# A minibinder interface on the UPF0301 protein KDB09_15030

## The starting design

The starting design is an 85-residue minibinder directed at the UPF0301 protein KDB09_15030 from Actinomycetota, whose sequence here may represent a single domain. All structures and binding outcomes are computed from modelled interfaces, not measured.

Target: MNPASLTGRLLVATPLIGDSHFERSVVLLLSHGSEGAFGLILNRPTETCVDEVIPEWADHVTEPAVIYVGGPVGPDAVVAIGRPAAATVDGDASDGFAPLVGGLGSVDLGSVPGPGERPWSELRLFAGSAGWAPGQLEDEISEGAWWPVPAQPGDALGDDPAGLWRRVLRRQPGTTGWFANCPLNPSAN

Starting design: MSRRFEFDLSNDGSTFKVKSEKPIKDLTDEEANEFAEVFLEDVKSLSPEGYLDTMYLGARLLKQNGKRKAFKKVMRAIRKFEREQ

This is the structural model for those sequences.
């Protein structure tokens, strides 16, 4: 029905979503079009520290310095997402950087920064991703499973993933914002 | 039970319990419609936020148990409420 792209928006799971992958999730859409949609769950940190799996990057990632689950698709694939430091000299932040949305882009993990270099103001590693077949996201939205909302700069790579779902909802107008006060884990048959 | 479907609902949406003589997945379309009608009547007394939270949980229960017509009936009520706020 609505052909407008939602690339760069957040998908906020509504209470209709109760499965463990996406319950109370916030997904950043990296692409959305006629061939489907692709995104990363922003609020699923793991207990796996970056220094345990790719130690040369541990000092460059945004706290908490752990791997995040980006979604159920391709759980062994790691995607690095970062924001170039605004004060980087001579554009070094563009090496190994492919822009995607909102000043964020993919970061080539093979391009390890040199000694003393701090080319990334924000950086996070995601295992796996979220994907939708053509038309699937639109159907899920029309059935009430997701609220697509504008992203703000601190949403994607922030340091409080546990609070993200309620924080994004609290700033929404209308009844969507009411869900920021939603009781956790209500009993259901 | 005095009715086929009984609901234990809290004003703020923190409690949502359903008593039914048979599993929700086993309801006929007519029985699922009755579920939706009783549910929609019982939620009217809740606070606005509790109403909306509870409505989403009822809709989820119906959808998860394959009751698509009843699910859509509840979703239409949700959308109407959201427009009117």
């Amino acid at each position: 029905m609505n052909p407008a792209s939602l690339t760069g928006r957040l998908l906020v799971a509504t209470p209709l979503i109760g499965d463990s992958h996406f319950e109370r999730s916030v997904v950043l859409l990296l692409s959305h079009g006629s061939e489907g949609a692709f995104g990363l769950i922003l609020n699923r940190p793991t207990e796996t520290c970056v220094d345990e799996v790719i130690p040369e990057w541990a000092d460059h990632v945004t706290e908490p310095a752990v791997i995040y689950v980006g979604g159920p698709v391709g759980p062994d694939a790691v995607v690095a997402i970062g924001r170039p430091a605004a004060a980087t000299v001579d554009g070094d932040a563009s090496d190994g950087f492919a822009p995607l949305v909102g000043g964020l882009g993919s970061v080539d993990l093979g391009s390890v920064p040199g000694p003393g270099e701090r080319p990334w103001s924000e950086l996070r590693l995601f295992a796996g991703s979220a994907g939708w077949a053509p038309g699937q996201l639109e159907d899920e939205i029309s059935e009430g499973a997701w609220w697509p909302v504008p992203a703000q700069p601190g949403d994607a790579l922030g340091d409080d993933p546990a609070g993200l779902w309620r924080r994004v909802l609290r700033r929404q107008p209308g009844t969507t914002g009411w869900f920021a006060n939603c009781p956790l884990n209500p009993s259901a048959n | 039970m005095s009715r086929r479907f009984e609901f234990d609902l809290s004003n703020d949406g923190s409690t949502f319990k359903v008593k039914s003589e048979k599993p929700i997945k086993d309801l006929t379309d007519e029985e699922a419609n009755e579920f939706a009608e009783v549910f929609l009547e019982d939620v009217k007394s809740l606070s606005p936020e509790g109403y909306l939270d509870t409505m989403y949980l009822g809709a989820r229960l119906l959808k998860q148990n394959g009751k698509r017509k009843a699910f859509k009936k509840v979703m239409r009520a949700i959308r109407k409420f959201e427009r009117e706020q």

The binder's helix 2 lies across a largely nonpolar surface formed by the target's Pro15, Leu16, Trp147, Trp178 and Phe179. Helix 3 runs alongside, reaching Leu16 and Trp178, and the binder's Lys63 and Arg68 form salt bridges with the target's Glu143. Strand 2 meets the target's C-terminal loop at Ser187 and Asn189.

Each variant is built on the working design, the best so far, and compared with it. Mutations always refer to the binder.

## Helix 2 and the flanking contacts

The first mutation, L52P, replaces a leucine that rests on the target's Thr175, Trp178 and Phe179. It is predicted to impair binding severely. The variant has no reliable docked arrangement. Proline lacks the amide hydrogen that a helix needs, so it may distort helix 2 as well as remove the leucine's packing.

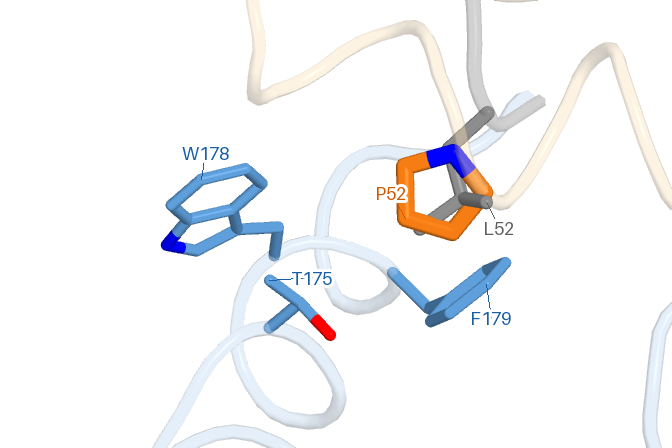
L52P beside the target's Thr175, Trp178 and Phe179, with the old side chain in gray, the new one in orange and target residues in blue. In every panel, a dashed line is a polar contact in that particular model; the text goes by what most predictions agree on, which may be fewer bonds.

F16N+Y56W alters two aromatic residues. The binder's Phe16 makes a main-chain hydrogen bond with the target's Ser187, while Tyr56 lies against the target's Thr14, Pro15, Leu16, Trp147 and Phe179. Should the pair be adopted, the target is expected to be held far more weakly. No dependable pose emerges, and the loss cannot be assigned to either mutation.

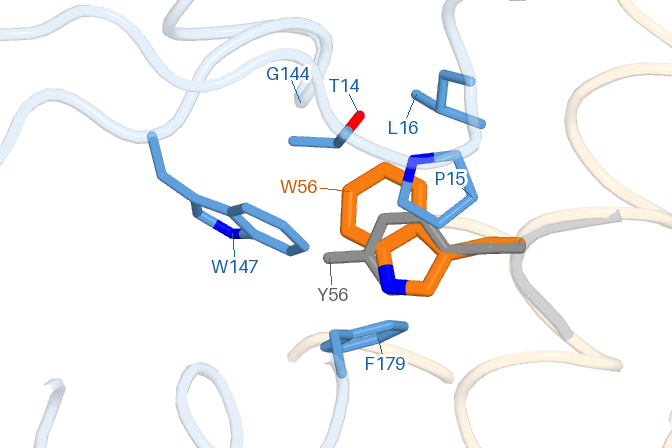
Y56W overlaid on the working design's pose, near the target's Pro15, Leu16, Trp147 and Phe179.

F16N+F81K combines the same strand mutation with replacement of Phe81, which touches the target's Trp178 from helix 3. Against the target, this makes for a much worse predicted binder, again of uncertain placement. Asparagine can still form a main-chain hydrogen bond, so any harm from F16N may come through the binder's own fold. Lysine at 81 also gives up an aromatic contact, and neither effect is isolated.

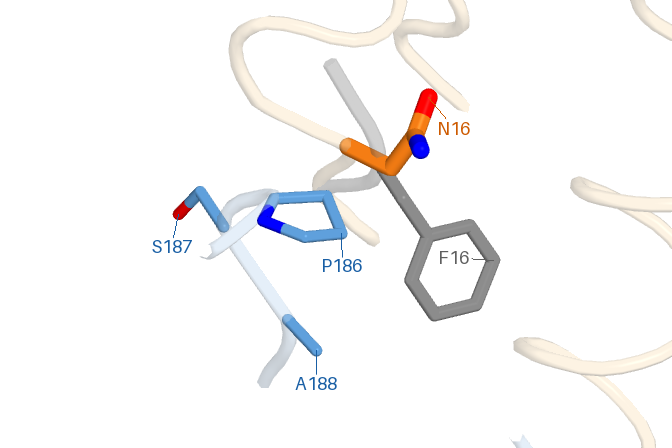
F16N overlaid on the working design's pose, near the target's Pro186, Ser187 and Ala188.

L61E puts a charge at a helix 2 position that has no consistent contact with the target. Modelled engagement of the target wanes. Glu61 makes no stable contact either, although the binder's Phe71 now touches the target's Glu143. The contacts do not explain the decline.

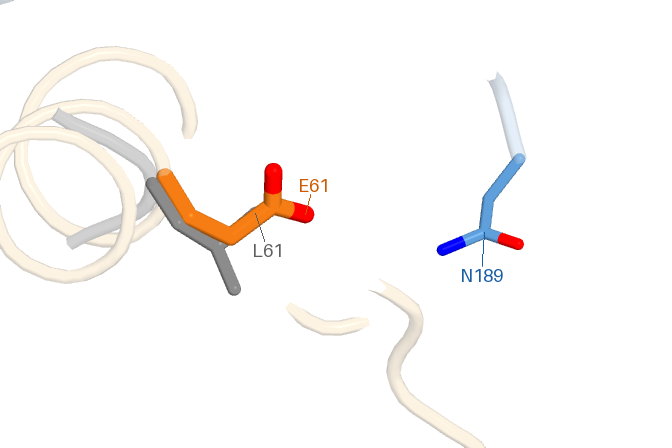
L61E shown with the target's Asn189.

R60A truncates an arginine that hydrogen-bonds to the backbone of the target's Pro15 and lies along Leu16 and Gly18. The variant is predicted to bind far less strongly than the working design, and its position on the target is unresolved. Arginine likely suits this site because its long stem covers the loop while its tip donates a hydrogen bond. Alanine can do neither.

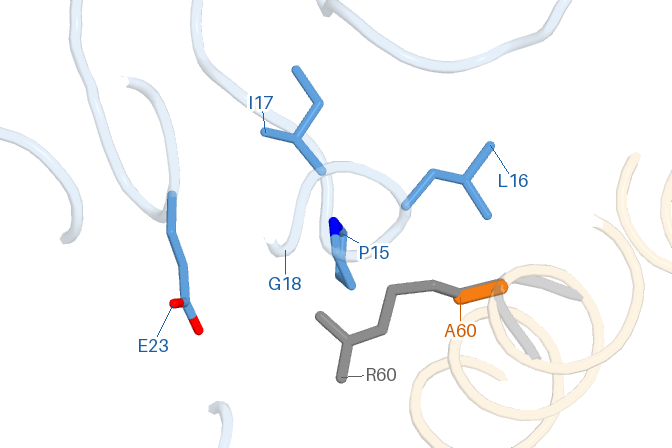
R60A overlaid on the working design's pose, beside the target's loop from Pro15 to Gly18.

## The face of helix 2 against the target's prolines and aromatics

Y51K+L57F changes Tyr51, which has no lasting contact with the target, and Leu57, which touches the target's Pro186. The pair is predicted to improve binding and becomes the working design. Lys51 also stays out of steady contact, but Phe57 reaches Pro15 and Cys182 as well as Pro186, and the binder's Glu82 now rests on the target's Thr175. A flat ring bridging two prolines is a plausible source of the gain, though the mutations are not tested separately.

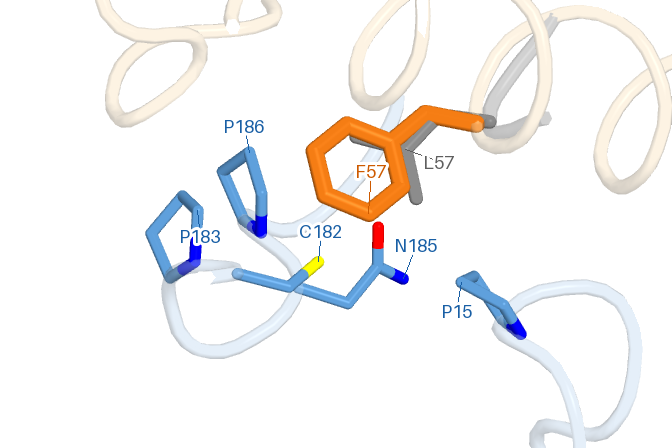
L57F with the target's Pro15, Cys182, Pro183 and Pro186.

Y56W, now alone, enlarges the ring that sits against the target's Pro15, Leu16, Trp147 and Phe179. Should it be adopted, a weaker hold on the target is expected. Trp56 keeps those partners and adds Thr14 and Gly144. Touching more residues need not mean fitting better, and the indole may be too bulky for this site.

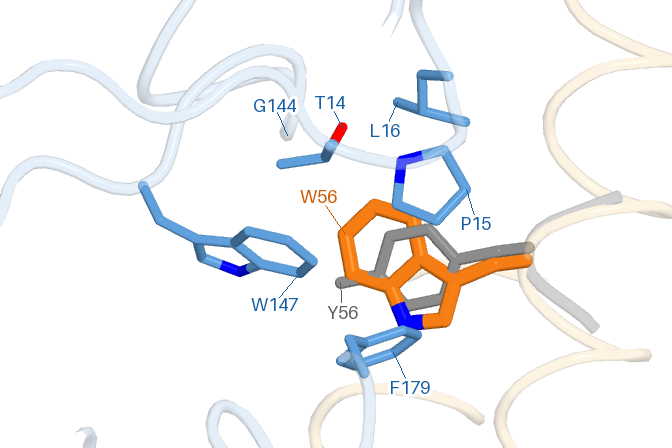
Y56W among the target's Thr14, Pro15, Leu16, Gly144, Trp147 and Phe179.

L52Q+E82Q places amides at Leu52, which contacts the target's Thr175, Trp178 and Phe179, and at Glu82, which touches Thr175. The result is a worse binder by prediction. Gln52 hydrogen-bonds to the Thr175 backbone and still meets Phe179 but loses Trp178, while Gln82 retains its contact. The new bond may not repay the lost nonpolar packing, although a contribution from E82Q cannot be excluded.

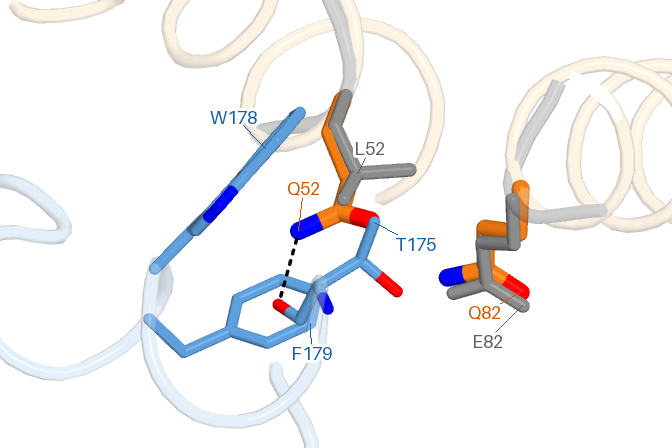
L52Q+E82Q beside the target's Thr175, Trp178 and Phe179.

Y56Q exchanges the tyrosine lying between the target's Pro15, Leu16, Trp147 and Phe179 for a flexible polar side chain. Computed engagement falls sharply, and the model cannot place the binder with confidence. Glutamine presumably lacks the broad, flat surface needed to cover these nonpolar residues.

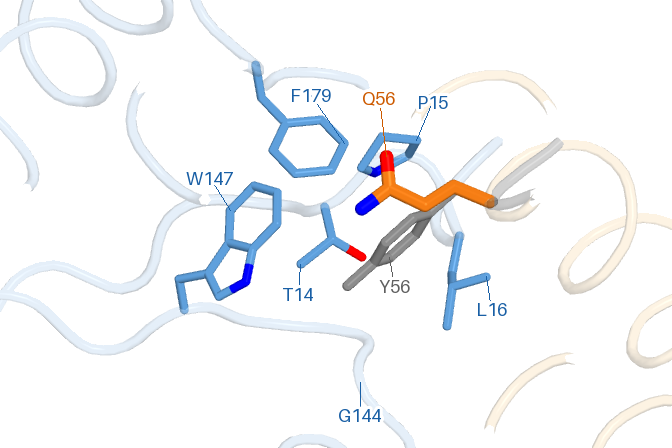
Y56Q overlaid on the working design's pose, near the target's Pro15, Leu16, Trp147 and Phe179.

E49L+Y56V replaces Glu49, which leans on the target's Trp178, and puts a small nonpolar residue in the Tyr56 site. This variant seems, in the model, to bind much less strongly than the working design. No convincing pose results. Valine may leave the tyrosine's site underfilled, but this variant cannot separate that from the effect of E49L.

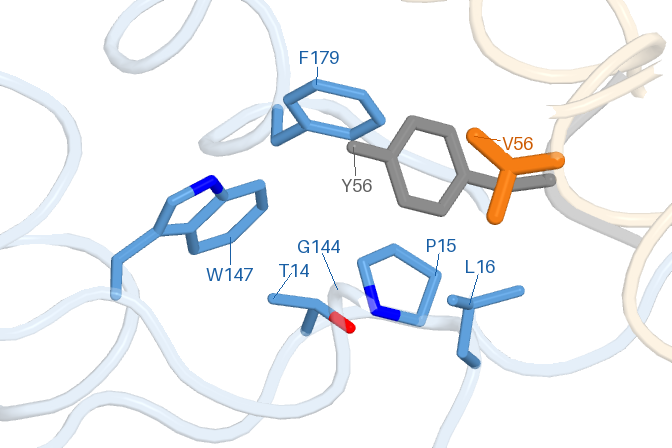
Y56V with the target's Pro15, Leu16, Trp147 and Phe179.

F57L+R60L removes the ring spanning the target's Pro15, Cys182 and Pro186, together with the arginine that contacts Pro15 and Leu16. It is expected to impair binding greatly. The binder adopts a different pose, with Leu57 on the target's Pro15, Trp147 and Trp165, and Leu60 on Trp147, Trp178 and Phe179. Leucine at 57 was compatible with the original pose in the starting design, so losing the arginine's hydrogen bond is the likelier cause of the shift, in line with R60A.

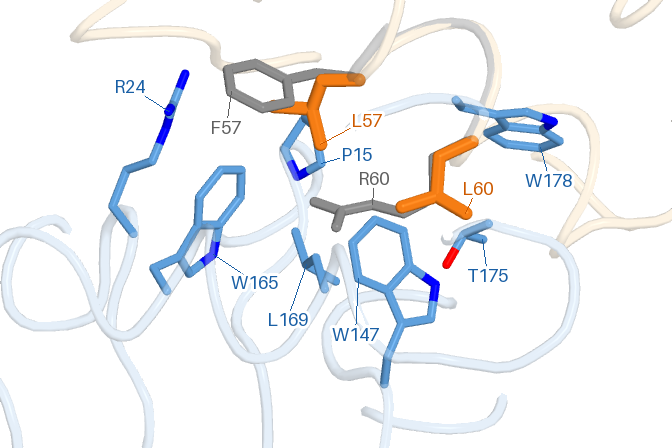
F57L+R60L with the earlier binder laid onto the new pose, near the target's Pro15, Trp147, Trp165 and Trp178.

L52F offers a larger hydrophobic group to the leucine's partners, the target's Thr175, Trp178 and Phe179. Should it be adopted, the predicted hold on the target will be much weaker. Phe52 meets the same residues and the binder's Asp53 gains Phe179, but Arg60 loses its hydrogen bond to Pro15 and Glu82 leaves Thr175. The ring may wedge the helix out of position, suggesting that size matters here as well as hydrophobicity.

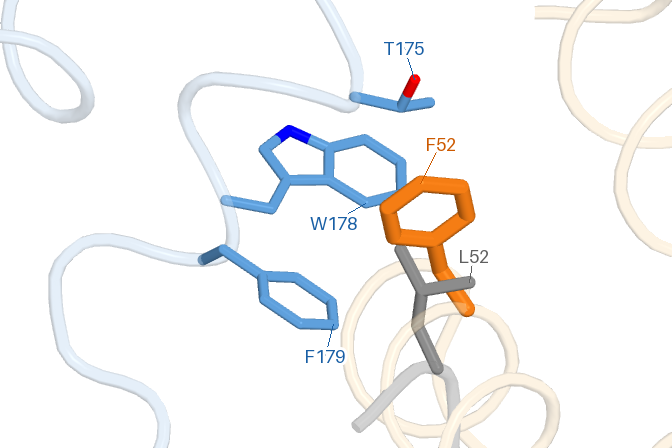
L52F against the target's Thr175, Trp178 and Phe179.

A59K lengthens an alanine that only grazes the target's Leu16. It makes for a far worse computed binder, with no well-defined pose. The target's Glu143 is nearby and might in principle pair with a lysine, but the space beside Leu16 is probably too tight or too nonpolar for a long, charged side chain.

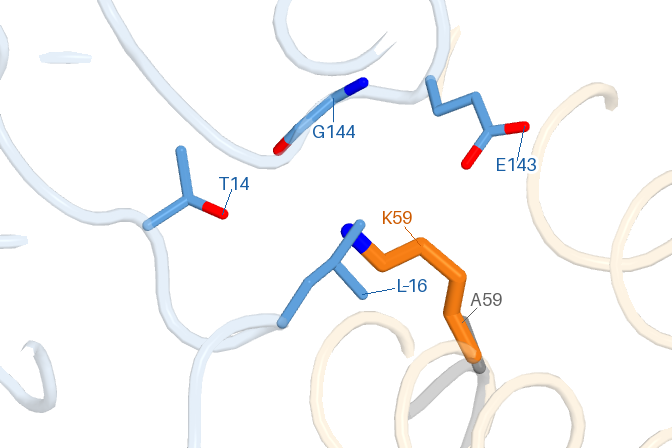
A59K overlaid on the working design's pose, near the target's Thr14, Leu16, Glu143 and Gly144.

Y56V, on its own, shortens the side chain that covers the target's Pro15, Leu16, Trp147 and Phe179. Predicted engagement drops steeply, and the binder again lacks a trustworthy placement. This mutation is thus enough to account for the E49L+Y56V result. Nonpolar character alone appears insufficient, since valine is short and its branched shape is also less suited to a helix.

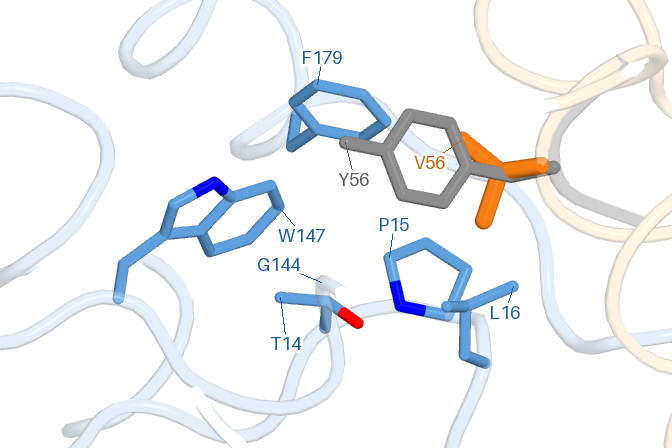
Y56V overlaid on the working design's pose, among the target's Pro15, Leu16, Trp147 and Phe179.

## Around the target's C-terminal segment

S20N+F57Y changes Ser20, a strand residue without regular target contact, and adds a hydroxyl to the ring on the target's Pro15, Cys182 and Pro186. The variant appears in the model to bind less strongly than the working design. Asn20 forms no steady contact, while Tyr57 keeps the ring's packing and hydrogen-bonds to the target's Arg24 and the Pro183 backbone. Elsewhere, the binder's Tyr56 gains Thr14 and Arg60 forms a salt bridge with Glu23, but Glu82 loses Thr175. These mostly added contacts do not explain the decline, which could reflect the cost of burying a hydroxyl or an effect of S20N.

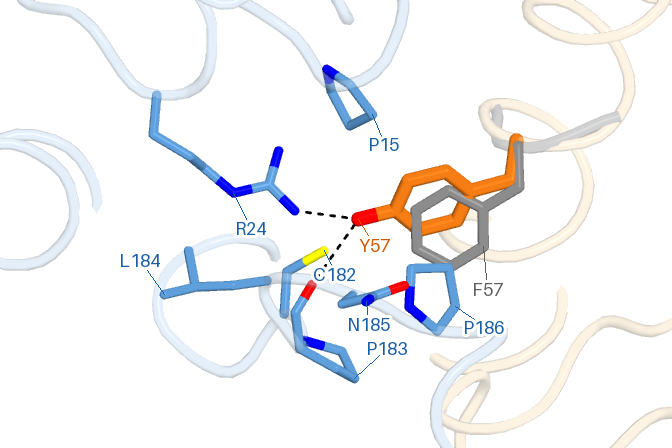
F57Y with the target's Pro15, Arg24, Cys182, Pro183 and Pro186.

K19R swaps one positive residue for another where strand 2 just brushes the target's Asn189. It probably makes no real difference to predicted binding, and the working design is kept. Arg19 has no persistent contact, consistent with a peripheral position.

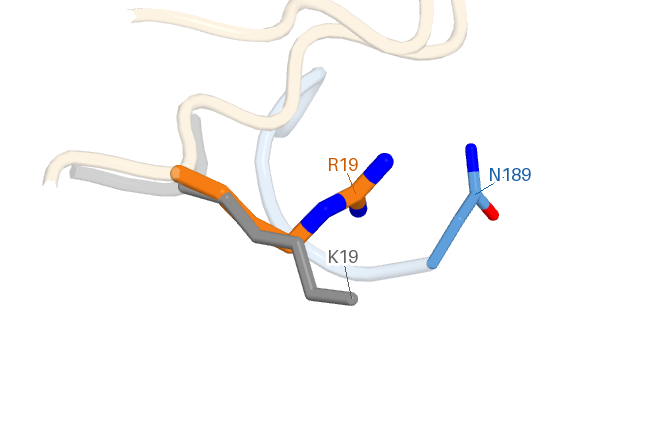
K19R near the target's Asn189.

D53F replaces an aspartate on helix 2 that touches only the target's Cys182. Should it be adopted, the target is expected to be held more tightly, so it is carried forward. Phe53 packs against Trp178, Phe179, Asn181, Cys182 and Pro183, and the binder's Glu49 gains a hydrogen bond to Asn181. The ring likely fills a mostly nonpolar recess that the short, charged aspartate left open.

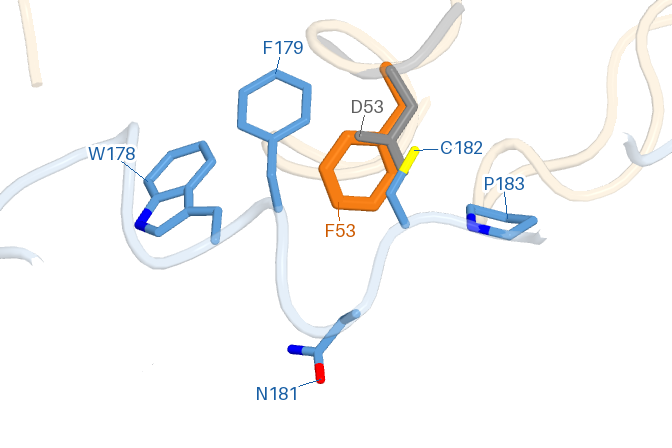
D53F against the target's Trp178, Phe179, Asn181, Cys182 and Pro183.

## The final design and what the target favors

The best design overall carries Y51K+D53F+L57F. It is predicted to bind far better than the starting design, and its interface is modelled with confidence.

Final design: MSRRFEFDLSNDGSTFKVKSEKPIKDLTDEEANEFAEVFLEDVKSLSPEGKLFTMYFGARLLKQNGKRKAFKKVMRAIRKFEREQ

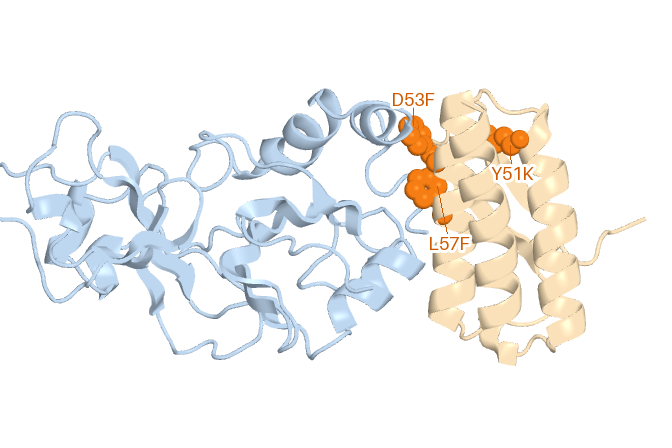
The final complex, with the target in pale blue, the binder in pale orange and the side chains that differ from the start as orange spheres.

The predictions favor an interface carried by one face of helix 2. Leucine suits position 52, against the target's Thr175, Trp178 and Phe179. Phenylalanine suits position 53, over Trp178 to Pro183, and apparently also 57, between Pro15 and Pro186. Tyrosine at 56 outperforms larger, smaller and more polar replacements, while arginine at 60 seems to fix the helix on the Pro15 backbone.

Around this core, the favored design keeps the main-chain bond from its Phe16 to the target's Ser187, the salt bridges from Lys63 and Arg68 to Glu143, and helix 3 packing on Leu16 and Trp178. None of these is tested in isolation.

The predictions argue against proline or an aromatic ring at 52, a long charged residue at 59, loss of the arginine at 60 and glutamate at 61. Variants that add hydrogen bonds through polar groups at 52 or 57 also fare worse, although each carries a second mutation. Overall, the models favor closely fitted nonpolar side chains, with added bulk only where the target leaves room.